Student: The target is an HTH arsR-type domain-containing protein from Actinomycetes. Its site is largely helical and rich in leucines, with aspartates and an arginine among them. How does a minibinder cover so much nonpolar surface while accommodating those charges?

The target sequence is: MTMDDGIVLTEAARALLKALASDTRQQILMLFAGGTELTVGQVAERLELAQSAASTHLATLREGGVLTSRREWKTVYYRADRQRIGRALGDLQACLHACCPPADCSSDTCA

The starting binder is: SFWENLTRRALRGTGNFEETKASLAEDLYRYLRRQIRRARGRGPSPEEDEEVKKLALTIAAAIVVYAFFQVADAKDQ

Modelled complex:
């Protein structure tokens, strides 16, 4: 668990942030909205990435708990792991909420 | 609340990922800088400020992606 000046993150939240720390990986993840399953080749085609670059990014997203995969014969299909994303985001929100009580949220940015 | 506001904006901003992400990131960046100042009595150093910007963008992206997933679920026939 990594500490940055008073922010304490769960492993899930940290993994989510690391996985999404790339603009390219954010763009890739958006392809999976709506329950879509995609192969490496389909991701590479849609974002005009080299196959090897797409493969590396997808592996990173899977390691971060953002994507999961299944094999169907010789083909690997990826899809979003929505439950793990939701849990990690909830963990992150809880951490940041502890640093900003509800009264603070009624001031500049919440109104 | 602050988080409810961000979530609501993400849910209403589906279909425009980059614009919605930028909008949320701006607010998250200001929020994070404020929390650092409260915890330390001073704002982030120049090096820390770049990391705070990256963090704000990443958090914004996560929120917007999750909101898009929720909208996709709500459109189930």
């Amino acid at each position: 668990m990594t500490m940055d000046d008073g922010i304490v993150l769960t492993e899930a939240a940290r993994a989510l942030l690391k996985a999404l720390a790339s603009d390219t990986r954010q763009q890739i993840l958006m392809l999976f909205a709506g329950g879509t399953e995609l192969t490496v080749g389909q991701v590479a085609e849609r974002l005009e990435l080299a196959q090897s670059a797409a493969s590396t990014h997808l592996a990173t997203l899977r390691e971060g708990g953002v994507l999961t995969s299944r094999r169907e014969w010789k083909t690997v299909y990826y899809r979003a792991d929505r439950q793990r994303i939701g849990r990690a985001l909830g963990d992150l929100q809880a951490c940041l909420h502890a640093c900003c009580p509800p009264a603070d949220c009624s001031s500049d940015t919440c109104a | 609340s602050f988080w409810e506001n961000l979530t609501r904006r993400a849910l209403r901003g589906t279909g425009n990922f980059e614009e919605t992400k930028a909008s949320l990131a701006e607010d998250l960046y200001r929020y994070l800088r404020r929390q650092i100042r409260r915890a330390r009595g001073r704002g982030p150093s120049p090096e820390e400020d770049e990391e705070v910007k990256k963090l704000a963008l990443t958090i914004a992206a996560a929120i917007v992606v999750y909101a898009f997933f929720q909208v996709a679920d709500a459109k189930d026939q």

Tutor: That depends on the size, shape and polarity of each side chain. All the structures and binding outcomes we discuss are computed, not measured. Every mutation is in the binder, and each variant is compared with the reference, the best design so far.

Student: What does Ala62Glu/Gln70Arg do to the starting design?

Tutor: It is predicted to be strongly deleterious. Both positions lie in the binder's third helix, where Ala62 grazes the target's Leu16, Leu20 and Leu89, and Gln70 lies at the edge of target Arg82. The variant has no reliably modelled complex. A carboxylate among leucines is probably costly, and one arginine may repel another, but the two effects cannot be separated.

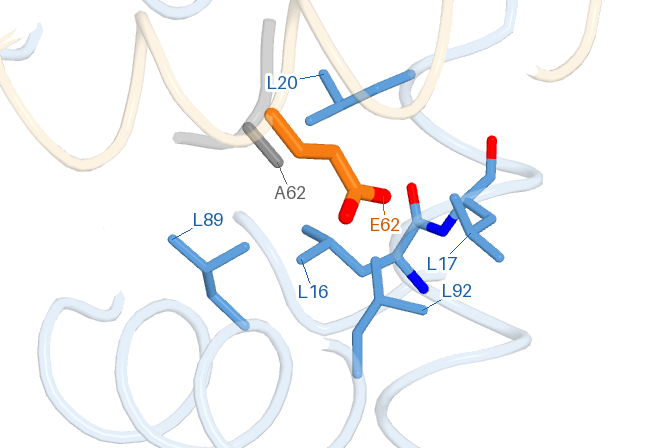
Ala62Glu is shown with the old side chain in gray, the new one in orange, and target residues including Leu16, Leu20 and Leu89 in blue. Only one of the repeated predictions is pictured each time, with dashes for its possible hydrogen bonds; the discussion ignores those that don't recur across predictions.

Student: What about Ser1Trp?

Tutor: Computed binding goes down. Ser1, in the binder's terminal loop, has no persistent partner. Tryptophan reaches the target's His97 and Ala111, and binder Trp3 gains a hydrogen bond to target Gln93. These added contacts don't explain the loss.

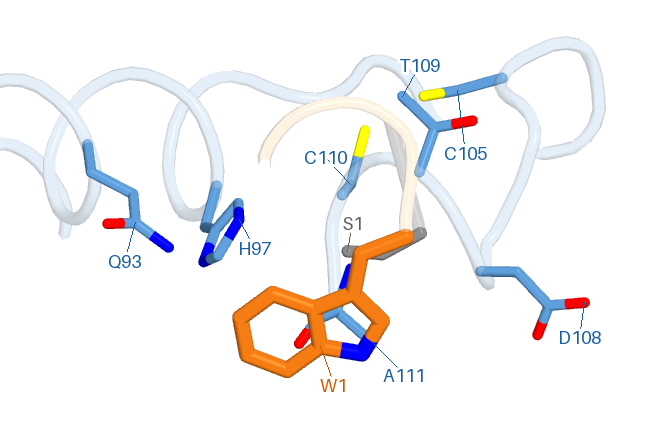
Ser1Trp is shown with target Gln93, His97 and Ala111.

Student: How does Gln35Met fare?

Tutor: It brings a large predicted gain and becomes the reference. In the binder's second helix, Gln35 rests against target Cys99 and Cys100, while methionine keeps only Cys99. Elsewhere, binder Tyr31 now packs against target Leu96, and binder Trp3 hydrogen-bonds to target Gln93. A flexible, nonpolar thioether probably suits this patch better than an amide, which is costly to take out of water.

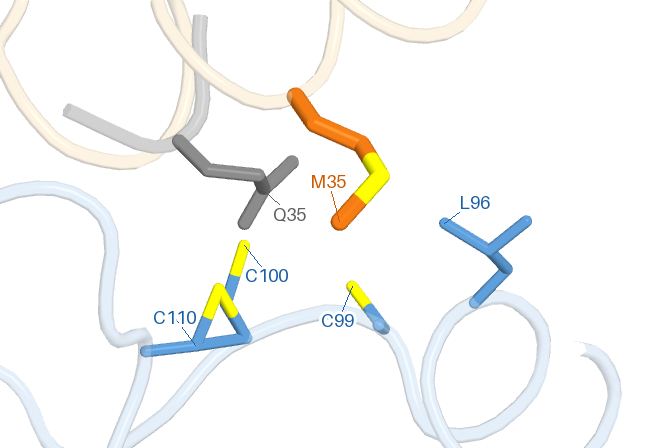
Gln35Met appears beside target Leu96, Cys99 and Cys100.

Student: And Phe68Met?

Tutor: This variant is expected to be a weaker binder. Phe68, in the binder's third helix, lies against target Met30. Methionine touches both Met30 and Ala33 of the target, but neighboring binder Phe69 loses its contact with target Leu29. A flexible chain may support this region less well than a rigid ring.

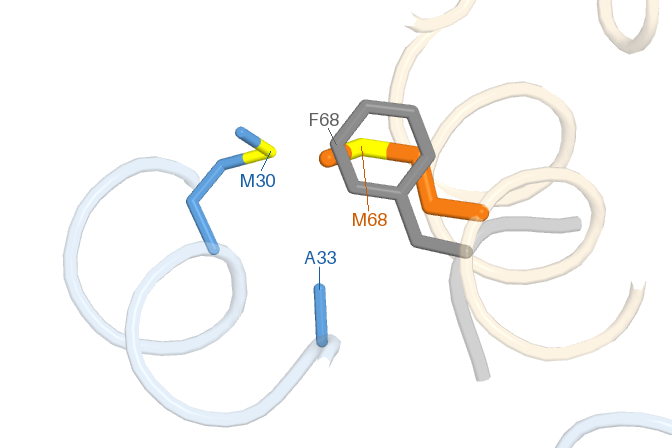
Phe68Met is drawn with target Met30 and Ala33.

Student: What happens with Tyr31His/Val65Ile?

Tutor: Computed binding goes up, and both mutations are carried forward. In the second helix, histidine preserves tyrosine's packing against target Leu96 and its hydrogen bond to that residue's backbone. In the third, isoleucine keeps valine's contacts with target Leu29 and Met30 and adds Gln26. The binder loses Trp3's hydrogen bond to target Gln93 and Ile59's contact with target Leu92. Isoleucine's extra carbon may fill space better, though either mutation could be responsible.

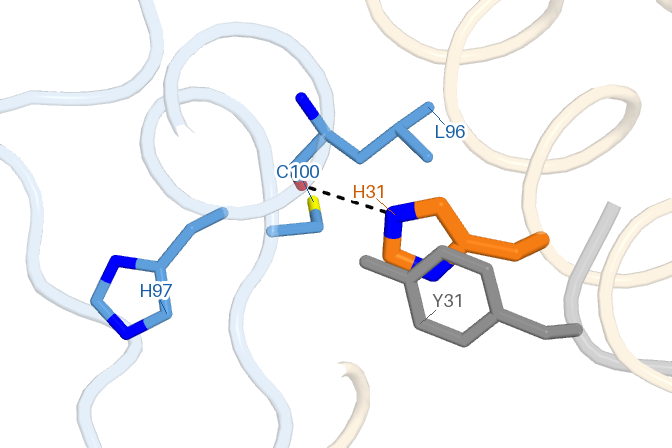
Tyr31His is shown near target Leu96, His97 and Cys100.

Student: What is the effect of Leu32Ile?

Tutor: It is predicted to be neutral, so leucine stays. From the binder's second helix, Leu32 only brushes target Ile7 and Leu96, whereas isoleucine meets target Met3. Either nonpolar shape seems acceptable at this margin.

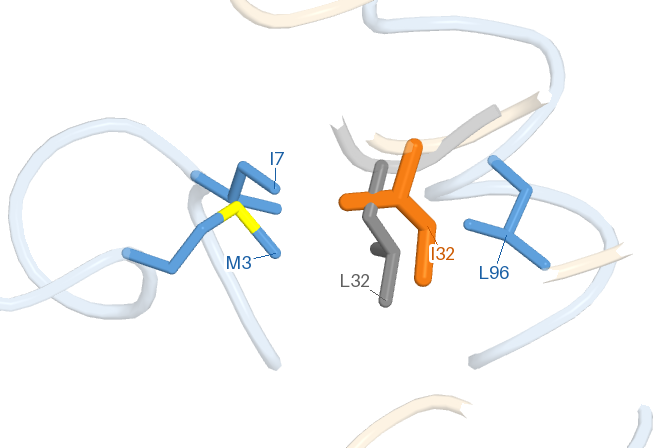
Leu32Ile appears with target Met3, Ile7 and Leu96.

Student: And Phe69Met?

Tutor: Computed binding is essentially unchanged, and the reference stands. The ring projects from the third helix among the target's Leu29, Phe32, Ala33, Ala80 and Arg82. Methionine trades Phe32 for target Ile85 and keeps the others, while binder Asp73 adds packing against Arg82. This pocket appears to accept a large hydrophobic side chain, aromatic or not.

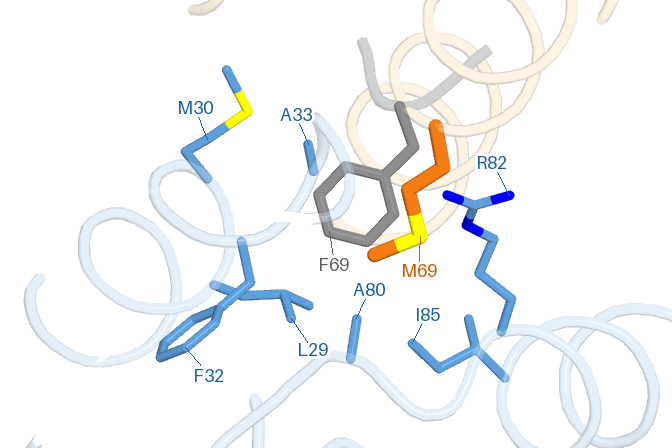
Phe69Met is drawn among target Leu29, Phe32, Ala33, Ala80, Arg82 and Ile85.

Student: How does Val52Glu/Ile65Leu compare?

Tutor: The pair is predicted to be deleterious. In the binder's third helix, Val52 just reaches target Asp4, and glutamate finds no lasting partner. Leucine contacts target Gln26, Leu29 and Met30, as isoleucine does, and binder Leu55 picks up target Met3. The acidic target loop may repel glutamate, or leucine's branching may fit less well, but the contacts don't settle it.

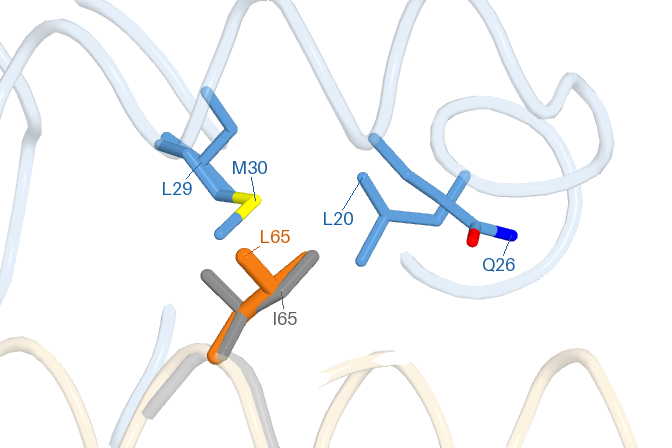
Ile65Leu is shown with target Leu20, Gln26, Leu29 and Met30.

Student: What does Phe68Ile do?

Tutor: It is predicted to boost binding and joins the reference. Phenylalanine at this point touches target Met30 and Ala33, and isoleucine keeps only Met30. Farther away, binder Arg38 gains a hydrogen bond to the backbone of target Cys99, and binder Arg40 packs against target Asp5. Given the predicted loss with methionine, a compact, branched shape may matter more here than reach.

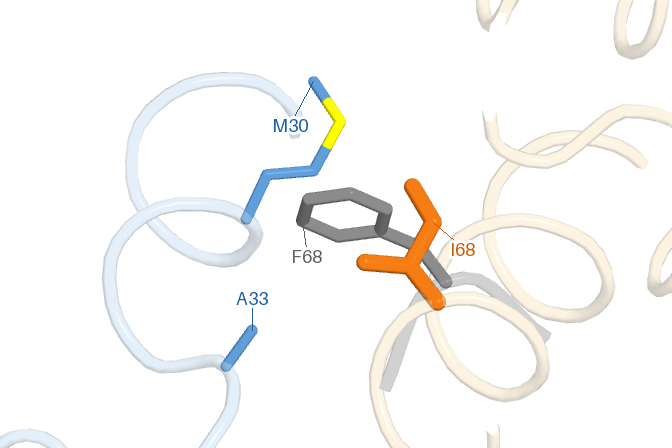
Phe68Ile appears beside target Met30 and Ala33.

Student: What about Phe2Leu?

Tutor: There is no appreciable predicted change, and it is not kept. Neither side chain engages the target consistently from this first-helix position, which may be why. Binder Arg40 also stops packing against target Asp5, without evident cost.

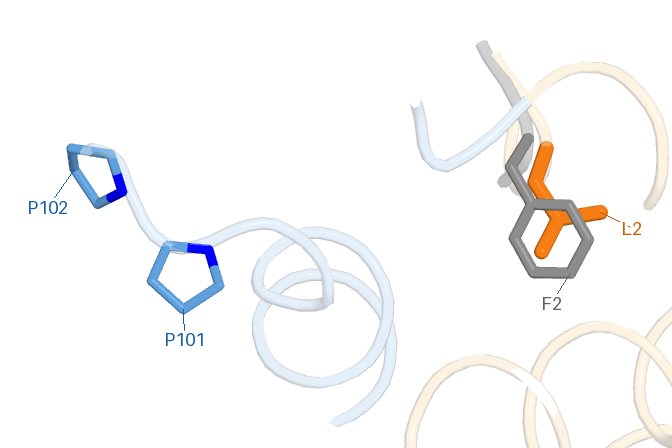
Phe2Leu is drawn with target Pro101 and Pro102.

Student: And Arg38Phe?

Tutor: Computed binding holds level, so arginine remains. Its hydrogen bond from the second helix to the backbone of target Cys99 disappears, and phenylalanine makes no stable contact in its place. That bond probably contributes little, perhaps because water competes for it.

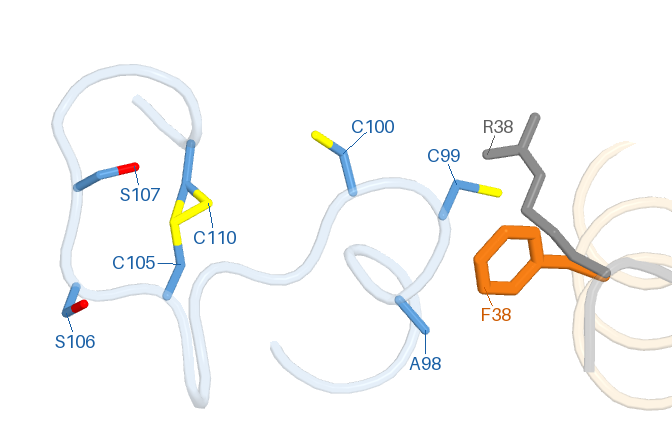
Arg38Phe is shown near target Ala98, Cys99 and Cys100.

Student: How does Thr58Phe/Phe69Gln turn out?

Tutor: It gives a large predicted loss. In the binder's third helix, Thr58 sits against target Leu17 and Leu20, while Phe69 fills the pocket around target Leu29 and Phe32. The variant cannot be placed on the target with confidence. Glutamine would put a polar amide in that greasy pocket, and the new ring might crowd the leucines, but neither cause is isolated.

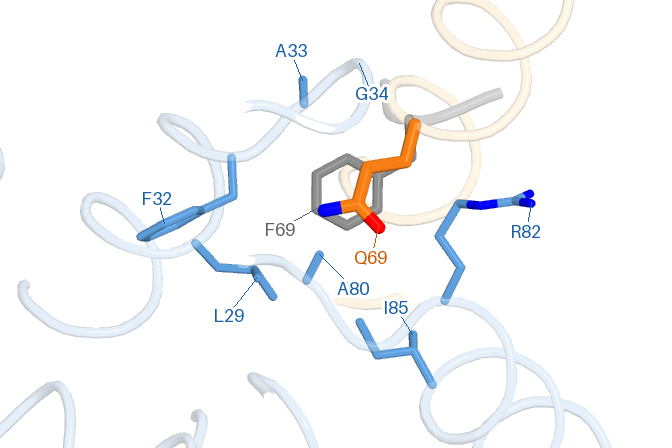
Phe69Gln appears among target Leu29, Phe32, Ala33, Ala80 and Arg82.

Student: What about Phe2Met/Thr58Tyr?

Tutor: This variant is expected to bind about as well as the reference, which stays. Methionine reaches target Leu96 and Thr109, where phenylalanine has no regular partner. Tyrosine exchanges threonine's contacts with target Leu17 and Leu20 for Ala21. Binder Leu32 and Ile36 also meet target Ile7, and binder Ile59 regains target Leu92. A ring can thus be accommodated at binder position 58, which casts suspicion on Phe69Gln in the previous pair without proving the case.

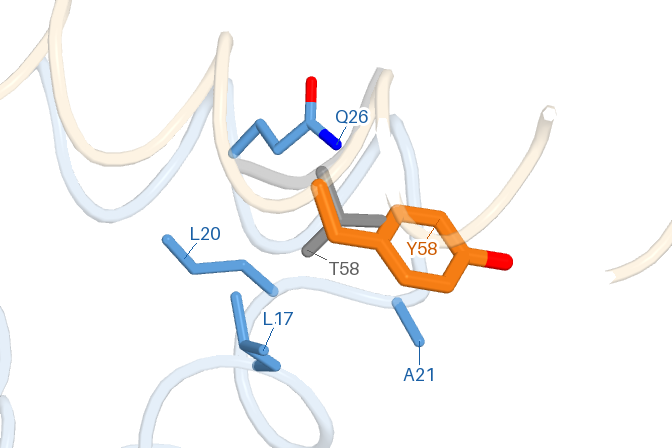
Thr58Tyr is drawn with target Leu17, Leu20, Ala21 and Gln26.

Student: What does Trp3Phe change?

Tutor: It is neutral in the predictions and is not adopted. From the first helix, tryptophan spans the target's Leu89, Leu92, Gln93 and Leu96. Phenylalanine retains Gln93 and Leu96, so a smaller aromatic ring seems sufficient.

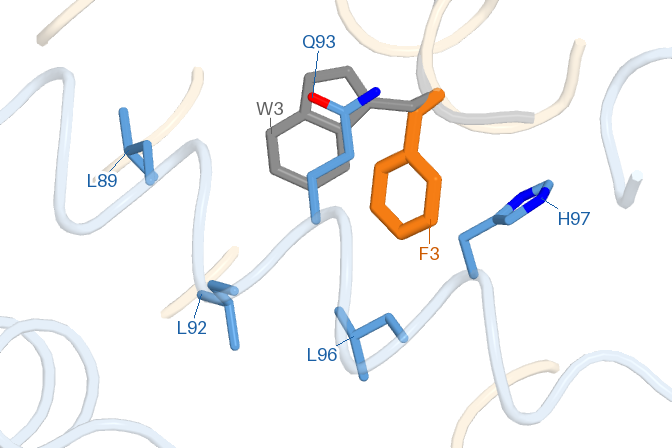
Trp3Phe is shown with target Leu89, Leu92, Gln93 and Leu96.

Student: And Asp73Gln?

Tutor: Computed binding hardly moves, and aspartate stays. Its salt bridge from the third helix to target Arg82 becomes a hydrogen bond with glutamine. A polar partner appears to serve that arginine about as well as a charged one.

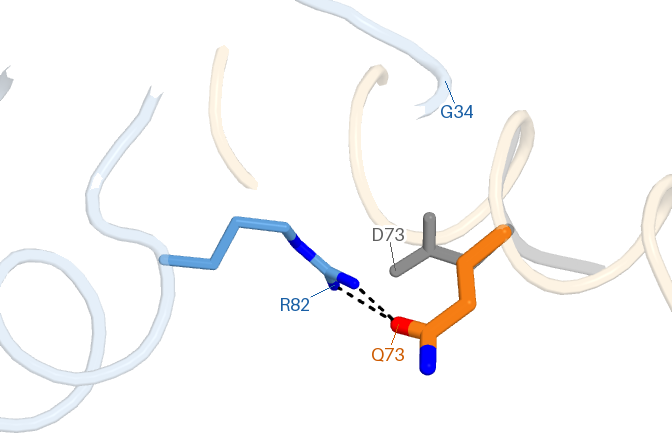
Asp73Gln appears with target Gly34 and Arg82.

Student: How does Leu55Tyr fare?

Tutor: Neither a gain nor a loss is predicted, leaving the reference as it is. Leucine, in the third helix, leans on target Leu17, and tyrosine does likewise. Its ring presumably offers comparable nonpolar surface.

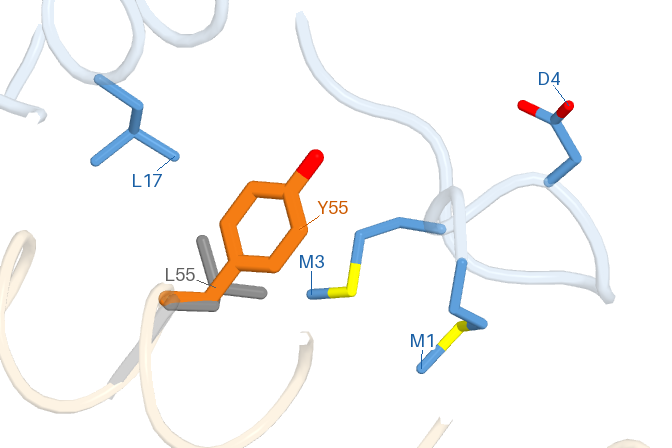
Leu55Tyr is drawn near target Met3, Asp4 and Leu17.

Student: And Leu55Arg?

Tutor: It too is predicted to be neutral and is not kept. Arginine preserves the contact with target Leu17, probably through its hydrocarbon stem, and forms a salt bridge with target Asp5. Binder Glu48 also meets target Met3. The cost of stripping water from the charges may cancel their attraction.

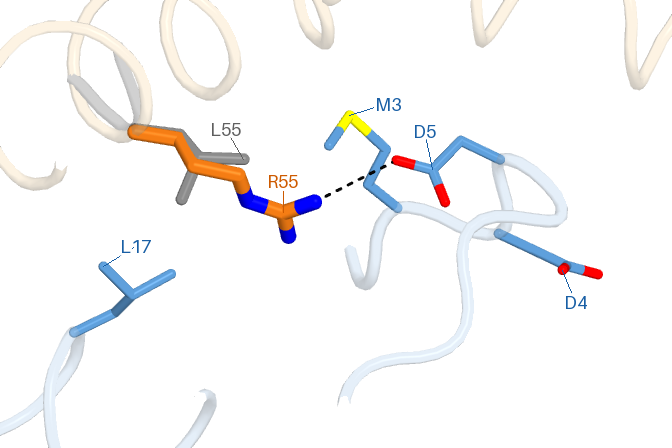
Leu55Arg is shown with target Met3, Asp5 and Leu17.

Student: Which design comes out best overall?

Tutor: The one carrying Tyr31His/Gln35Met/Val65Ile/Phe68Ile, which is expected to be a much stronger binder than the start and has a confidently modelled interface.

Its sequence is: SFWENLTRRALRGTGNFEETKASLAEDLYRHLRRMIRRARGRGPSPEEDEEVKKLALTIAAAIVIYAIFQVADAKDQ

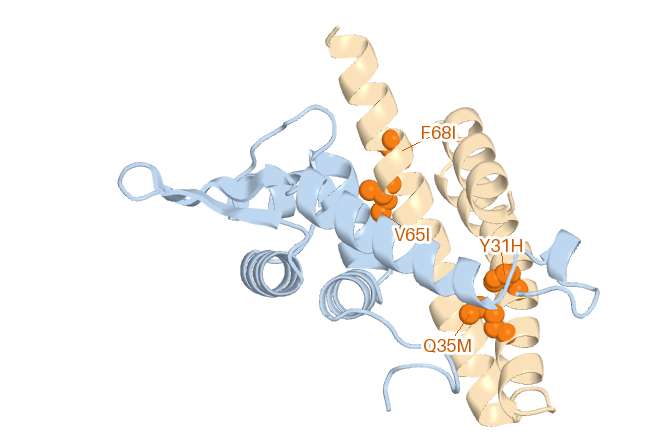
The final complex is shown with the target in pale blue, the binder in pale orange, and side chains that differ from the start as orange spheres.

Student: So what does this target want from a binder?

Tutor: The predictions favor well-shaped nonpolar side chains on the second and third helices. The clearest preference is methionine at binder position 35, which finally nestles among target Ile7, Cys95, Leu96 and Cys99. Against target Met30, they favor isoleucine at binder position 68, and also at 65 when paired with His31, which hydrogen-bonds to the target backbone. Binder position 69 suits a large hydrophobic residue, phenylalanine or methionine, and position 3 accepts tryptophan or phenylalanine.

Around that core, binder Lys21, Arg40 and Asp73 pair with target Asp23, Asp5 and Arg82, respectively, although losing the salt bridge at binder position 73 or adding one at 55 barely alters computed binding. The predictions argue against tryptophan at binder position 1 and methionine at 68. With less certainty, because the mutations come in pairs, they favor keeping 62 small and nonpolar, avoiding a polar residue at 69, and keeping like charges away from the target's acidic loop and its Arg82.